Biochemist: The target is an SH3 domain-containing protein from Oscillatoriales.

Target sequence: MPPTEGCKVVMAIVSDPNPPLNVRSAPIVADGNIVGKVNNGTYVTVTEEQNGWLRIDDPAGWISKQNTQTTCSQVTEQINFAPNGNSAIIRGQIIGPGSHKYLLSASAGQTIKVIKLNPEGVFPAIIDPDGNILAGNPYTDADRNEWTGTLPVTGDYSLQMDSNFRGFDYQFSVEVN

Starting binder: GMSREEIKEEILVPLKFIEMFSKSTRTLLEEYKGKGALEYIKEHINIIKRASDEINILLKLLE

A model of the two together, with the target as the first chain:
Amino acid sequence: MPPTEGCKVVMAIVSDPNPPLNVRSAPIVADGNIVGKVNNGTYVTVTEEQNGWLRIDDPAGWISKQNTQTTCSQVTEQINFAPNGNSAIIRGQIIGPGSHKYLLSASAGQTIKVIKLNPEGVFPAIIDPDGNILAGNPYTDADRNEWTGTLPVTGDYSLQMDSNFRGFDYQFSVEVN
Amino acid sequence: GMSREEIKEEILVPLKFIEMFSKSTRTLLEEYKGKGALEYIKEHINIIKRASDEINILLKLLE
Repeated sequence: MPPTEGCKVVMAIVSDPNPPLNVRSAPIVADGNIVGKVNNGTYVTVTEEQNGWLRIDDPAGWISKQNTQTTCSQVTEQINFAPNGNSAIIRGQIIGPGSHKYLLSASAGQTIKVIKLNPEGVFPAIIDPDGNILAGNPYTDADRNEWTGTLPVTGDYSLQMDSNFRGFDYQFSVEVN
Repeated sequence: GMSREEIKEEILVPLKFIEMFSKSTRTLLEEYKGKGALEYIKEHINIIKRASDEINILLKLLE
């Protein structure tokens, strides 16, 4: 899936099937343009993306994006239910410092049910329109597997996946009644 | 909860990211190539801010 408009890759994990990954002086494979190497599992910051190449620091140069794991640093998406439906499954990955936000318009008095579907994943913070965390506080409520609650106000709610700076995969369901 | 040593270890993670993104922000400024670089700079600065906020939260656990 090519990145959508506004998707920035700011960090990559090197994952070359033939390690170590070459770092090149230009975003192309050419004789004599290897200027460094990076071991698998290394996190590198990304300062530019060009035609499947990532500009990195330390060592400075270009690496092939297809030999890395990357995701959009920032995601903001509206949750859309199927016609006549009231539930959705949200999945994604945070690598390094990412922040992913899923938005839901709801009315006061509706109920919401959120279930973590991947046992090793992280439960989202459920945030009301005023910024109050209703459940899933990453510091006090991180081990939660599900939550059901009555929504206190009408407005836009957020299901927030903020990086713990270590990264994680996530998958959860959202149901609104 | 977390022991003092576990809290310290958790603080070092976002701190490392502050170091990395500060270096790359300097690179972006030194090599400045226009609007595309500006968007990367803004993103890197936002990451540094969020990492600092994380550290402040973790520091409260040492109080």

Structural biologist: All the structures and binding outcomes here are computed predictions, not measurements.

Biochemist: The first mutant is F21A/K23H, in the binder's first helix. F21 rests against target V10, M11, T45 and P97, and K23 forms a salt bridge with target D58. Would this binder hold on more firmly?

Structural biologist: No, it is predicted to hold about as firmly, so the starting design stays. A21 only grazes target T45, and H23 trades the salt bridge for contact with target D57. New packing by binder F17 and M20 may compensate.

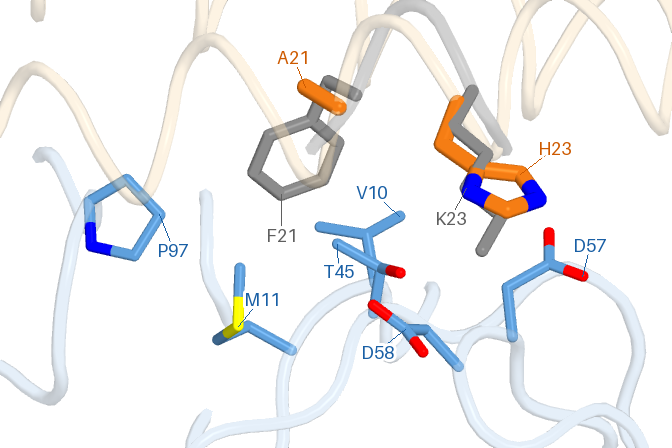
F21A/K23H, with old side chains gray, new ones orange, and target V10, M11, T45, D57, D58 and P97 blue. Only one of the repeated predictions is pictured each time, with dashes for its possible hydrogen bonds; the description keeps to bonds found in a majority of the models.

Biochemist: Does F21I alone, replacing that same ring, lose or gain affinity?

Structural biologist: It loses predicted affinity. Of the ring's target partners, isoleucine keeps only T45. Lost packing can't be the whole explanation, since the alanine mutant holds up; perhaps a beta-branched side chain suits this helical site poorly.

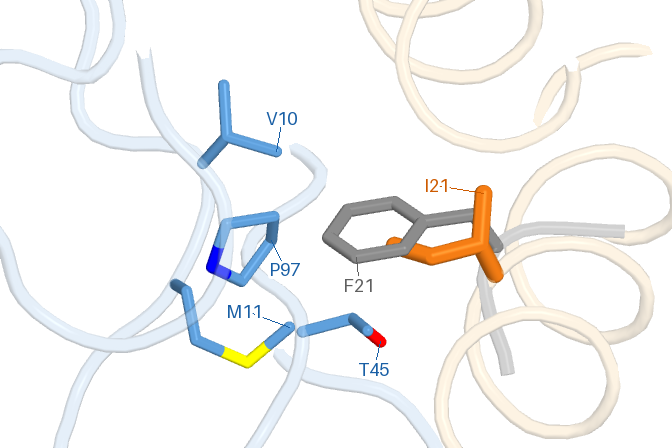
F21I beside target V10, M11, T45 and P97.

Biochemist: In the second helix, binder E39 grazes target K8, while Y40 lies against target K8, V46, T47 and E48. What's the effect of E39W/Y40N?

Structural biologist: Neutral, by prediction, so neither is kept. W39 leans on target K8 and N40 hydrogen-bonds to the target's T47 backbone, which may offset losing the tyrosine's packing.

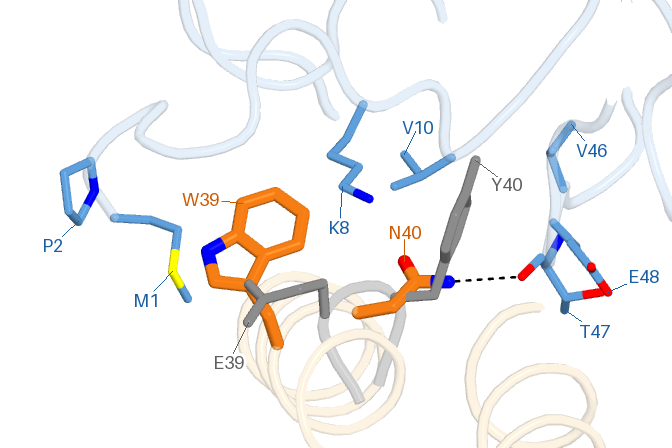
E39W/Y40N near target K8, V10, V46, T47 and E48.

Biochemist: Further along that helix, E54 hydrogen-bonds to target Y139 and touches both it and target F165. Would E54H give a firmer hold?

Structural biologist: Yes, the predicted hold is firmer, making this the best design so far. Histidine keeps the same bond and partners. A largely uncharged ring probably suits these aromatic neighbours better than a carboxylate does.

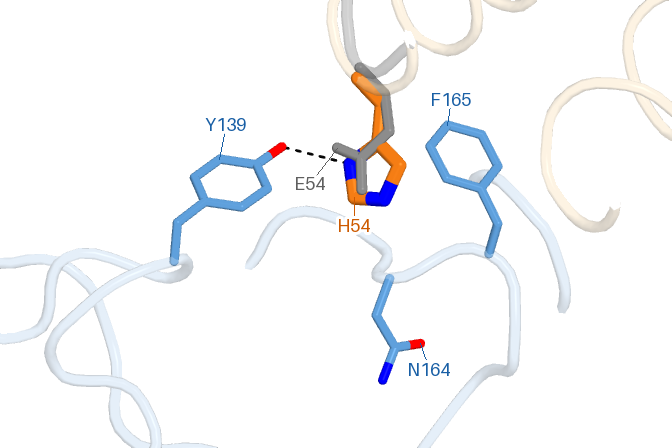
E54H with target Y139, N164 and F165.

Biochemist: With H54 carried forward, does E9V/P14L lose or gain affinity? In the first helix, E9 skims target R166 and P14 sits against target F165.

Structural biologist: It is predicted to lose affinity. V9 has no lasting target contact, while L14 still meets target F165. Losing a negative charge near target R166 or changing the helix's shape at the proline could be responsible.

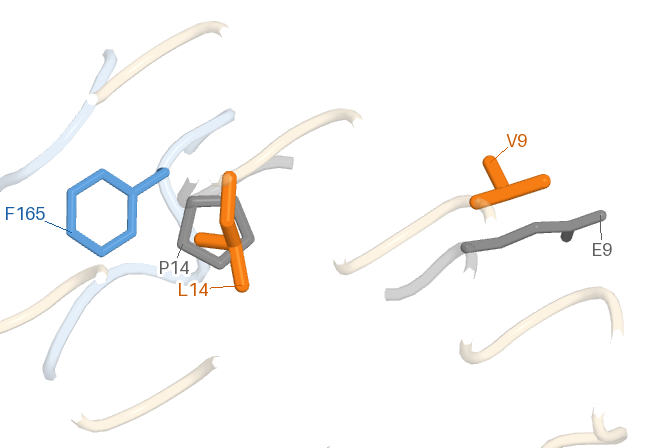
E9V/P14L with target F165.

Biochemist: What does F21Y/K23H do, changing the binder ring beside target V10 and M11 and the lysine paired with target D58?

Structural biologist: Its computed effect is negative. Y21 keeps most of the packing and hydrogen-bonds to the target's V10 backbone; H23 bonds to target D57, and the salt bridge goes. Burying a hydroxyl may cost more than its bond repays, but the tyrosine isn't tested alone.

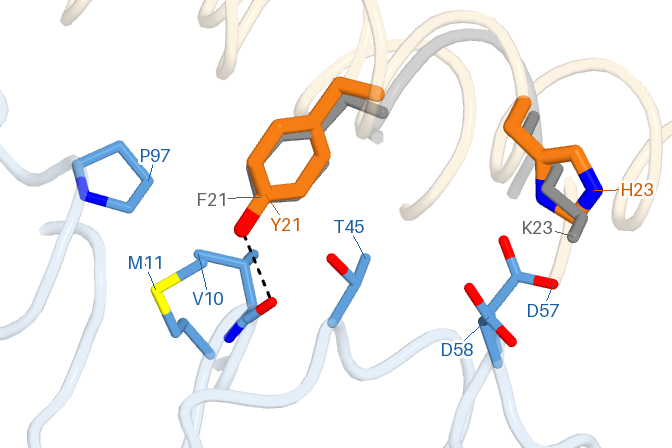
F21Y/K23H among target V10, M11, T45, D57, D58 and P97.

Biochemist: Would E9M/L28N grip more tightly? Binder E9 lies at the edge of target R166, and L28, late in the first helix, rests on target T47.

Structural biologist: No, less tightly in the model. M9 finds no steady partner, and N28 hydrogen-bonds to the target's T47 backbone. That may be a poor exchange for leucine's nonpolar contact, though both mutants lacking binder E9 fare worse.

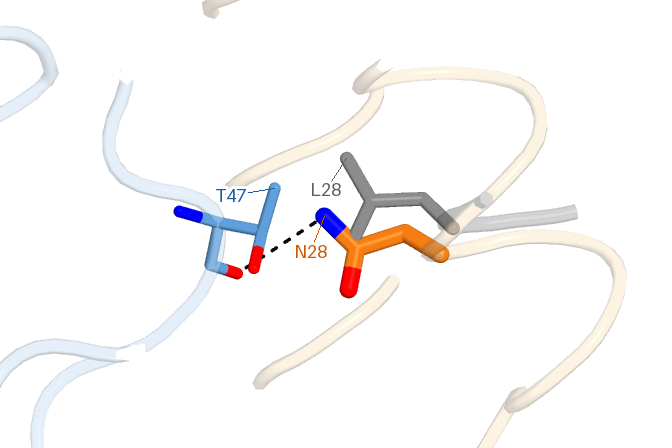
L28N next to target T47.

Biochemist: S24, in the binder's first helix, only brushes target T45, T47 and D57. Does S24Y raise or lower affinity?

Structural biologist: It lowers predicted affinity, even though tyrosine packs against all three. Binder F17 and M20 lose touch with target Y43, and binder V13 with target F165, suggesting that the bulky ring shifts the helix.

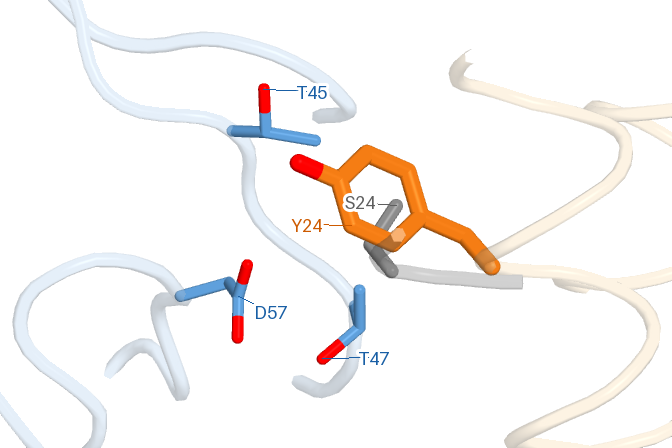
S24Y with target T45, T47 and D57.

Biochemist: And the effect of F21V/K23R, again replacing the ring beside target M11 and the lysine at target D58?

Structural biologist: Negative, as modelled. R23 forms salt bridges with target D57 and D58, but V21 scarcely reaches target M11 and T45. Valine is beta-branched like isoleucine, so it may share a poor fit that extra charge pairing cannot rescue.

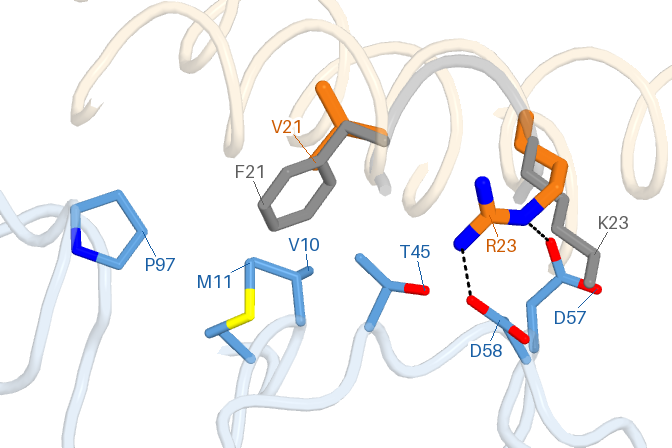
F21V/K23R among target V10, M11, T45, D57, D58 and P97.

Biochemist: L61, near the end of the binder's second helix, has no lasting target contact. Would L61M strengthen the hold?

Structural biologist: No, the expected hold is about the same, and leucine stays. Methionine doesn't engage the target either, which probably explains it.

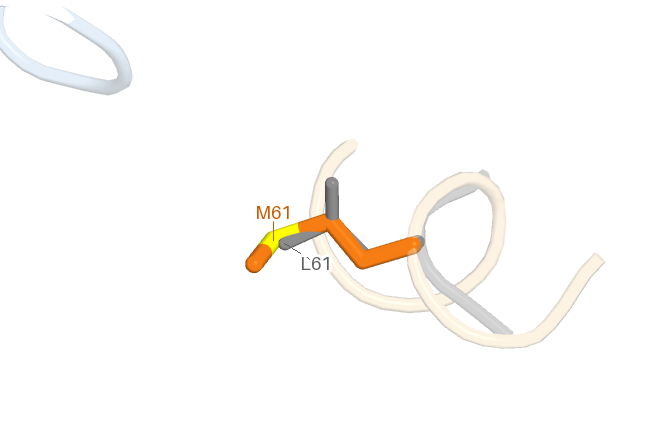
L61M, with no target residue near enough to draw.

Biochemist: Binder E10, in the first helix, forms a salt bridge with target R166, and A51, in the second, touches target F165. Does E10R/A51S gain or lose affinity?

Structural biologist: The prediction is a loss. R10 lies against target Y139 instead, and S51 has no steady contact. Reversing the charge near target R166 is a plausible cause, although losing alanine's nonpolar contact may contribute.

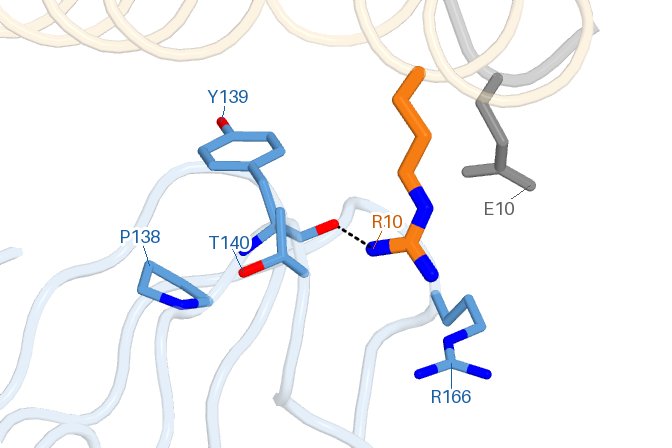
E10R with target P138, Y139, T140 and R166.

Biochemist: How does F21L/E43K affect binding? Besides the ring at 21, it replaces a second-helix glutamate that touches target V10 and hydrogen-bonds to target S73 and Q74.

Structural biologist: Negatively, in the prediction. L21 keeps target M11 and T45 but loses V10 and P97. K43 lies against target K8 and V10 without those hydrogen bonds. Their loss, or placing two lysines together, may matter as much as the leucine.

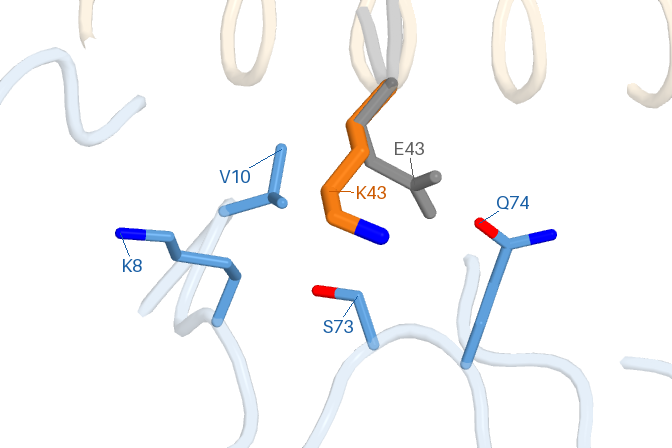
E43K near target K8, V10, S73 and Q74.

Biochemist: Binder H54 sits against target Y139 and F165, hydrogen-bonding to the tyrosine. Would H54F bind more firmly?

Structural biologist: No, about as firmly by prediction, so histidine stays. Phenylalanine keeps both partners without the bond. That suggests histidine's advantage over glutamate comes from having a ring or shedding the negative charge.

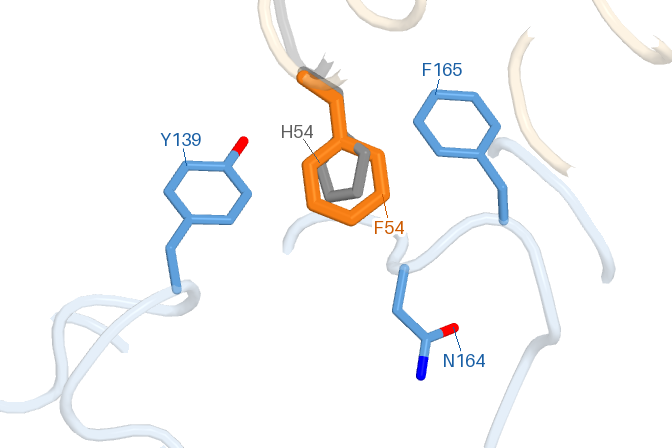
H54F with target Y139, N164 and F165.

Biochemist: Does P14W/Y40Q lose or gain affinity? Binder P14 touches target F165, and Y40 currently spans target K8, V10, V46, T47 and E48.

Structural biologist: Neither, as computed, and it isn't kept. W14 hydrogen-bonds to target Y139 and meets target S163 and N164. Q40 bonds to the target backbone at V9 and V46. These gains may be cancelled as binder E10 loses its salt bridge and binder V13 leaves target F165 and R166.

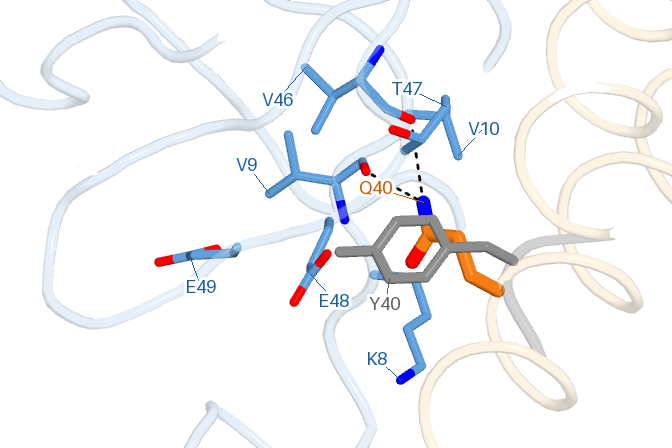
Y40Q among target K8, V9, V10 and V46 through E49.

Biochemist: Y40R/H44F replaces that tyrosine and the histidine a turn away, which touches target V10 and hydrogen-bonds to the target's V46 backbone. What's the effect?

Structural biologist: Positive in the prediction, so both join H54 in the best design so far. R40 hydrogen-bonds to the target backbone at V9, V46 and T47 and forms a salt bridge with target E49, while F44 rests on target V10. Arginine's reach and charge probably suit the backbone carbonyls and nearby acid, and phenylalanine the nonpolar valine, but neither mutation is tested alone.

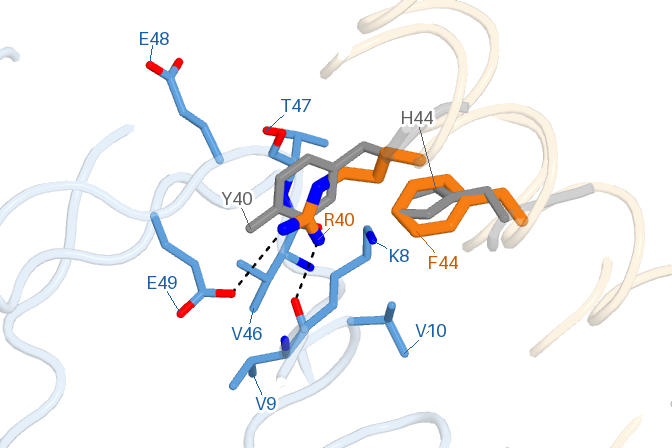
Y40R/H44F among target K8, V9, V10 and V46 through E49.

Biochemist: On that background, would P14R, replacing the proline against target F165, tighten the hold?

Structural biologist: No, modelled binding is about level, and proline stays. R14 packs against target N164 and F165, but repulsion from nearby target R166 may cancel any benefit.

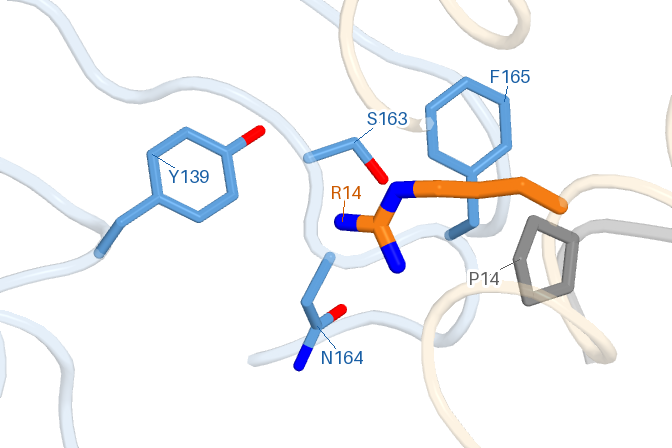
P14R with target Y139, S163, N164 and F165.

Biochemist: N46, in the binder's second helix, has no steady target partner. Does N46S gain or lose affinity?

Structural biologist: Neither is predicted, so it isn't adopted. Serine also stays clear of the target, presumably leaving the interface undisturbed.

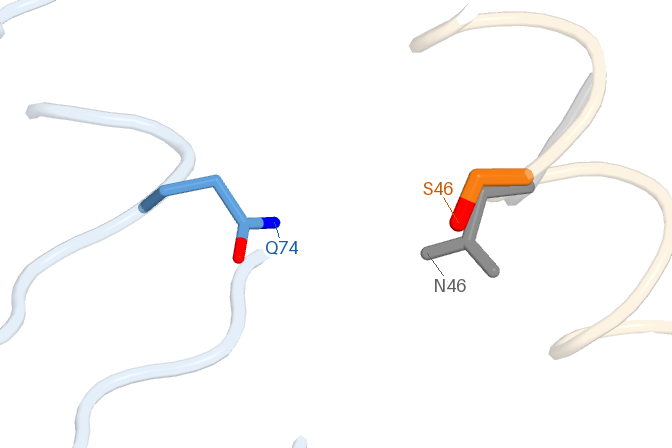
N46S with target Q74.

Biochemist: S52, on the same helix, also lacks a lasting target contact. What's the effect of S52T?

Structural biologist: Neutral, as computed, and serine stays. Threonine's extra methyl group apparently finds nothing on the target to touch.

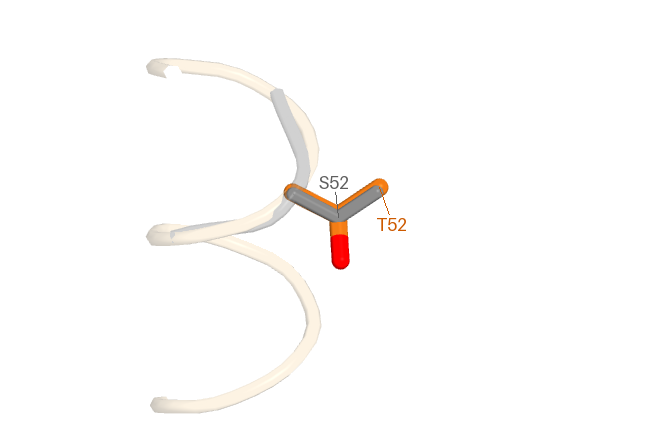
S52T, with no target residue close enough to show.

Biochemist: Which design comes out best overall?

Structural biologist: The one carrying Y40R/H44F/E54H. It is predicted to bind far better than the starting design, and its interface is modelled with confidence.

Final binder: GMSREEIKEEILVPLKFIEMFSKSTRTLLEEYKGKGALERIKEFINIIKRASDHINILLKLLE

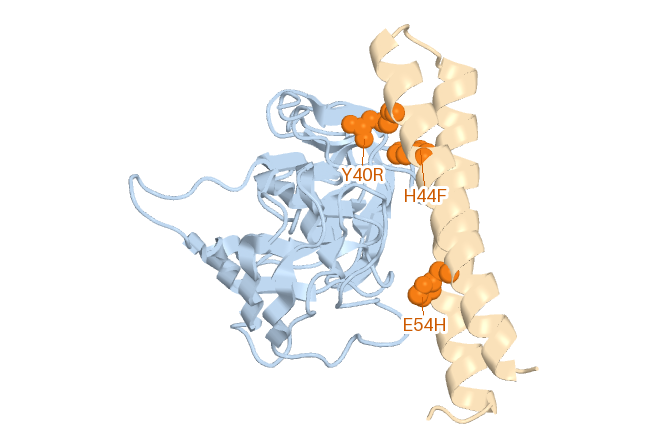
The final complex, with the target pale blue, the binder pale orange and the side chains of Y40R/H44F/E54H as orange spheres.

Biochemist: So what does this target want from a binder?

Structural biologist: The predictions favor a nonpolar centre, with binder F17, M20, F21, F44 and I47 covering the target surface around V10, M11, T45 and P97. They favor arginine at binder position 40, reaching the target's backbone and E49, together with phenylalanine at 44. At 54 they favor a ring, histidine or phenylalanine, against target Y139 and F165, a patch also covered by binder V13, P14, A51 and I57.

Around that centre, the best design matches charges: binder E10, K23, E31 and K33 pair with target R166, D58, R55 and E48, respectively, though the last two pairs go untested. Binder S24 stays small and polar, hydrogen-bonding to target T45 and D57.

Biochemist: And what should a binder avoid?

Structural biologist: The clearest predicted penalties are tyrosine at 24 and isoleucine at 21, and no mutant replacing binder F21 improves on it. Mutants that remove binder E9, reverse the charge of E10 or E43, or make L28 or A51 polar also fare worse, though each carries a second mutation. Conservative changes at 46, 52 and 61 make little difference. Extra contacts at one position are no guarantee of better predicted binding, especially when neighbouring residues lose theirs.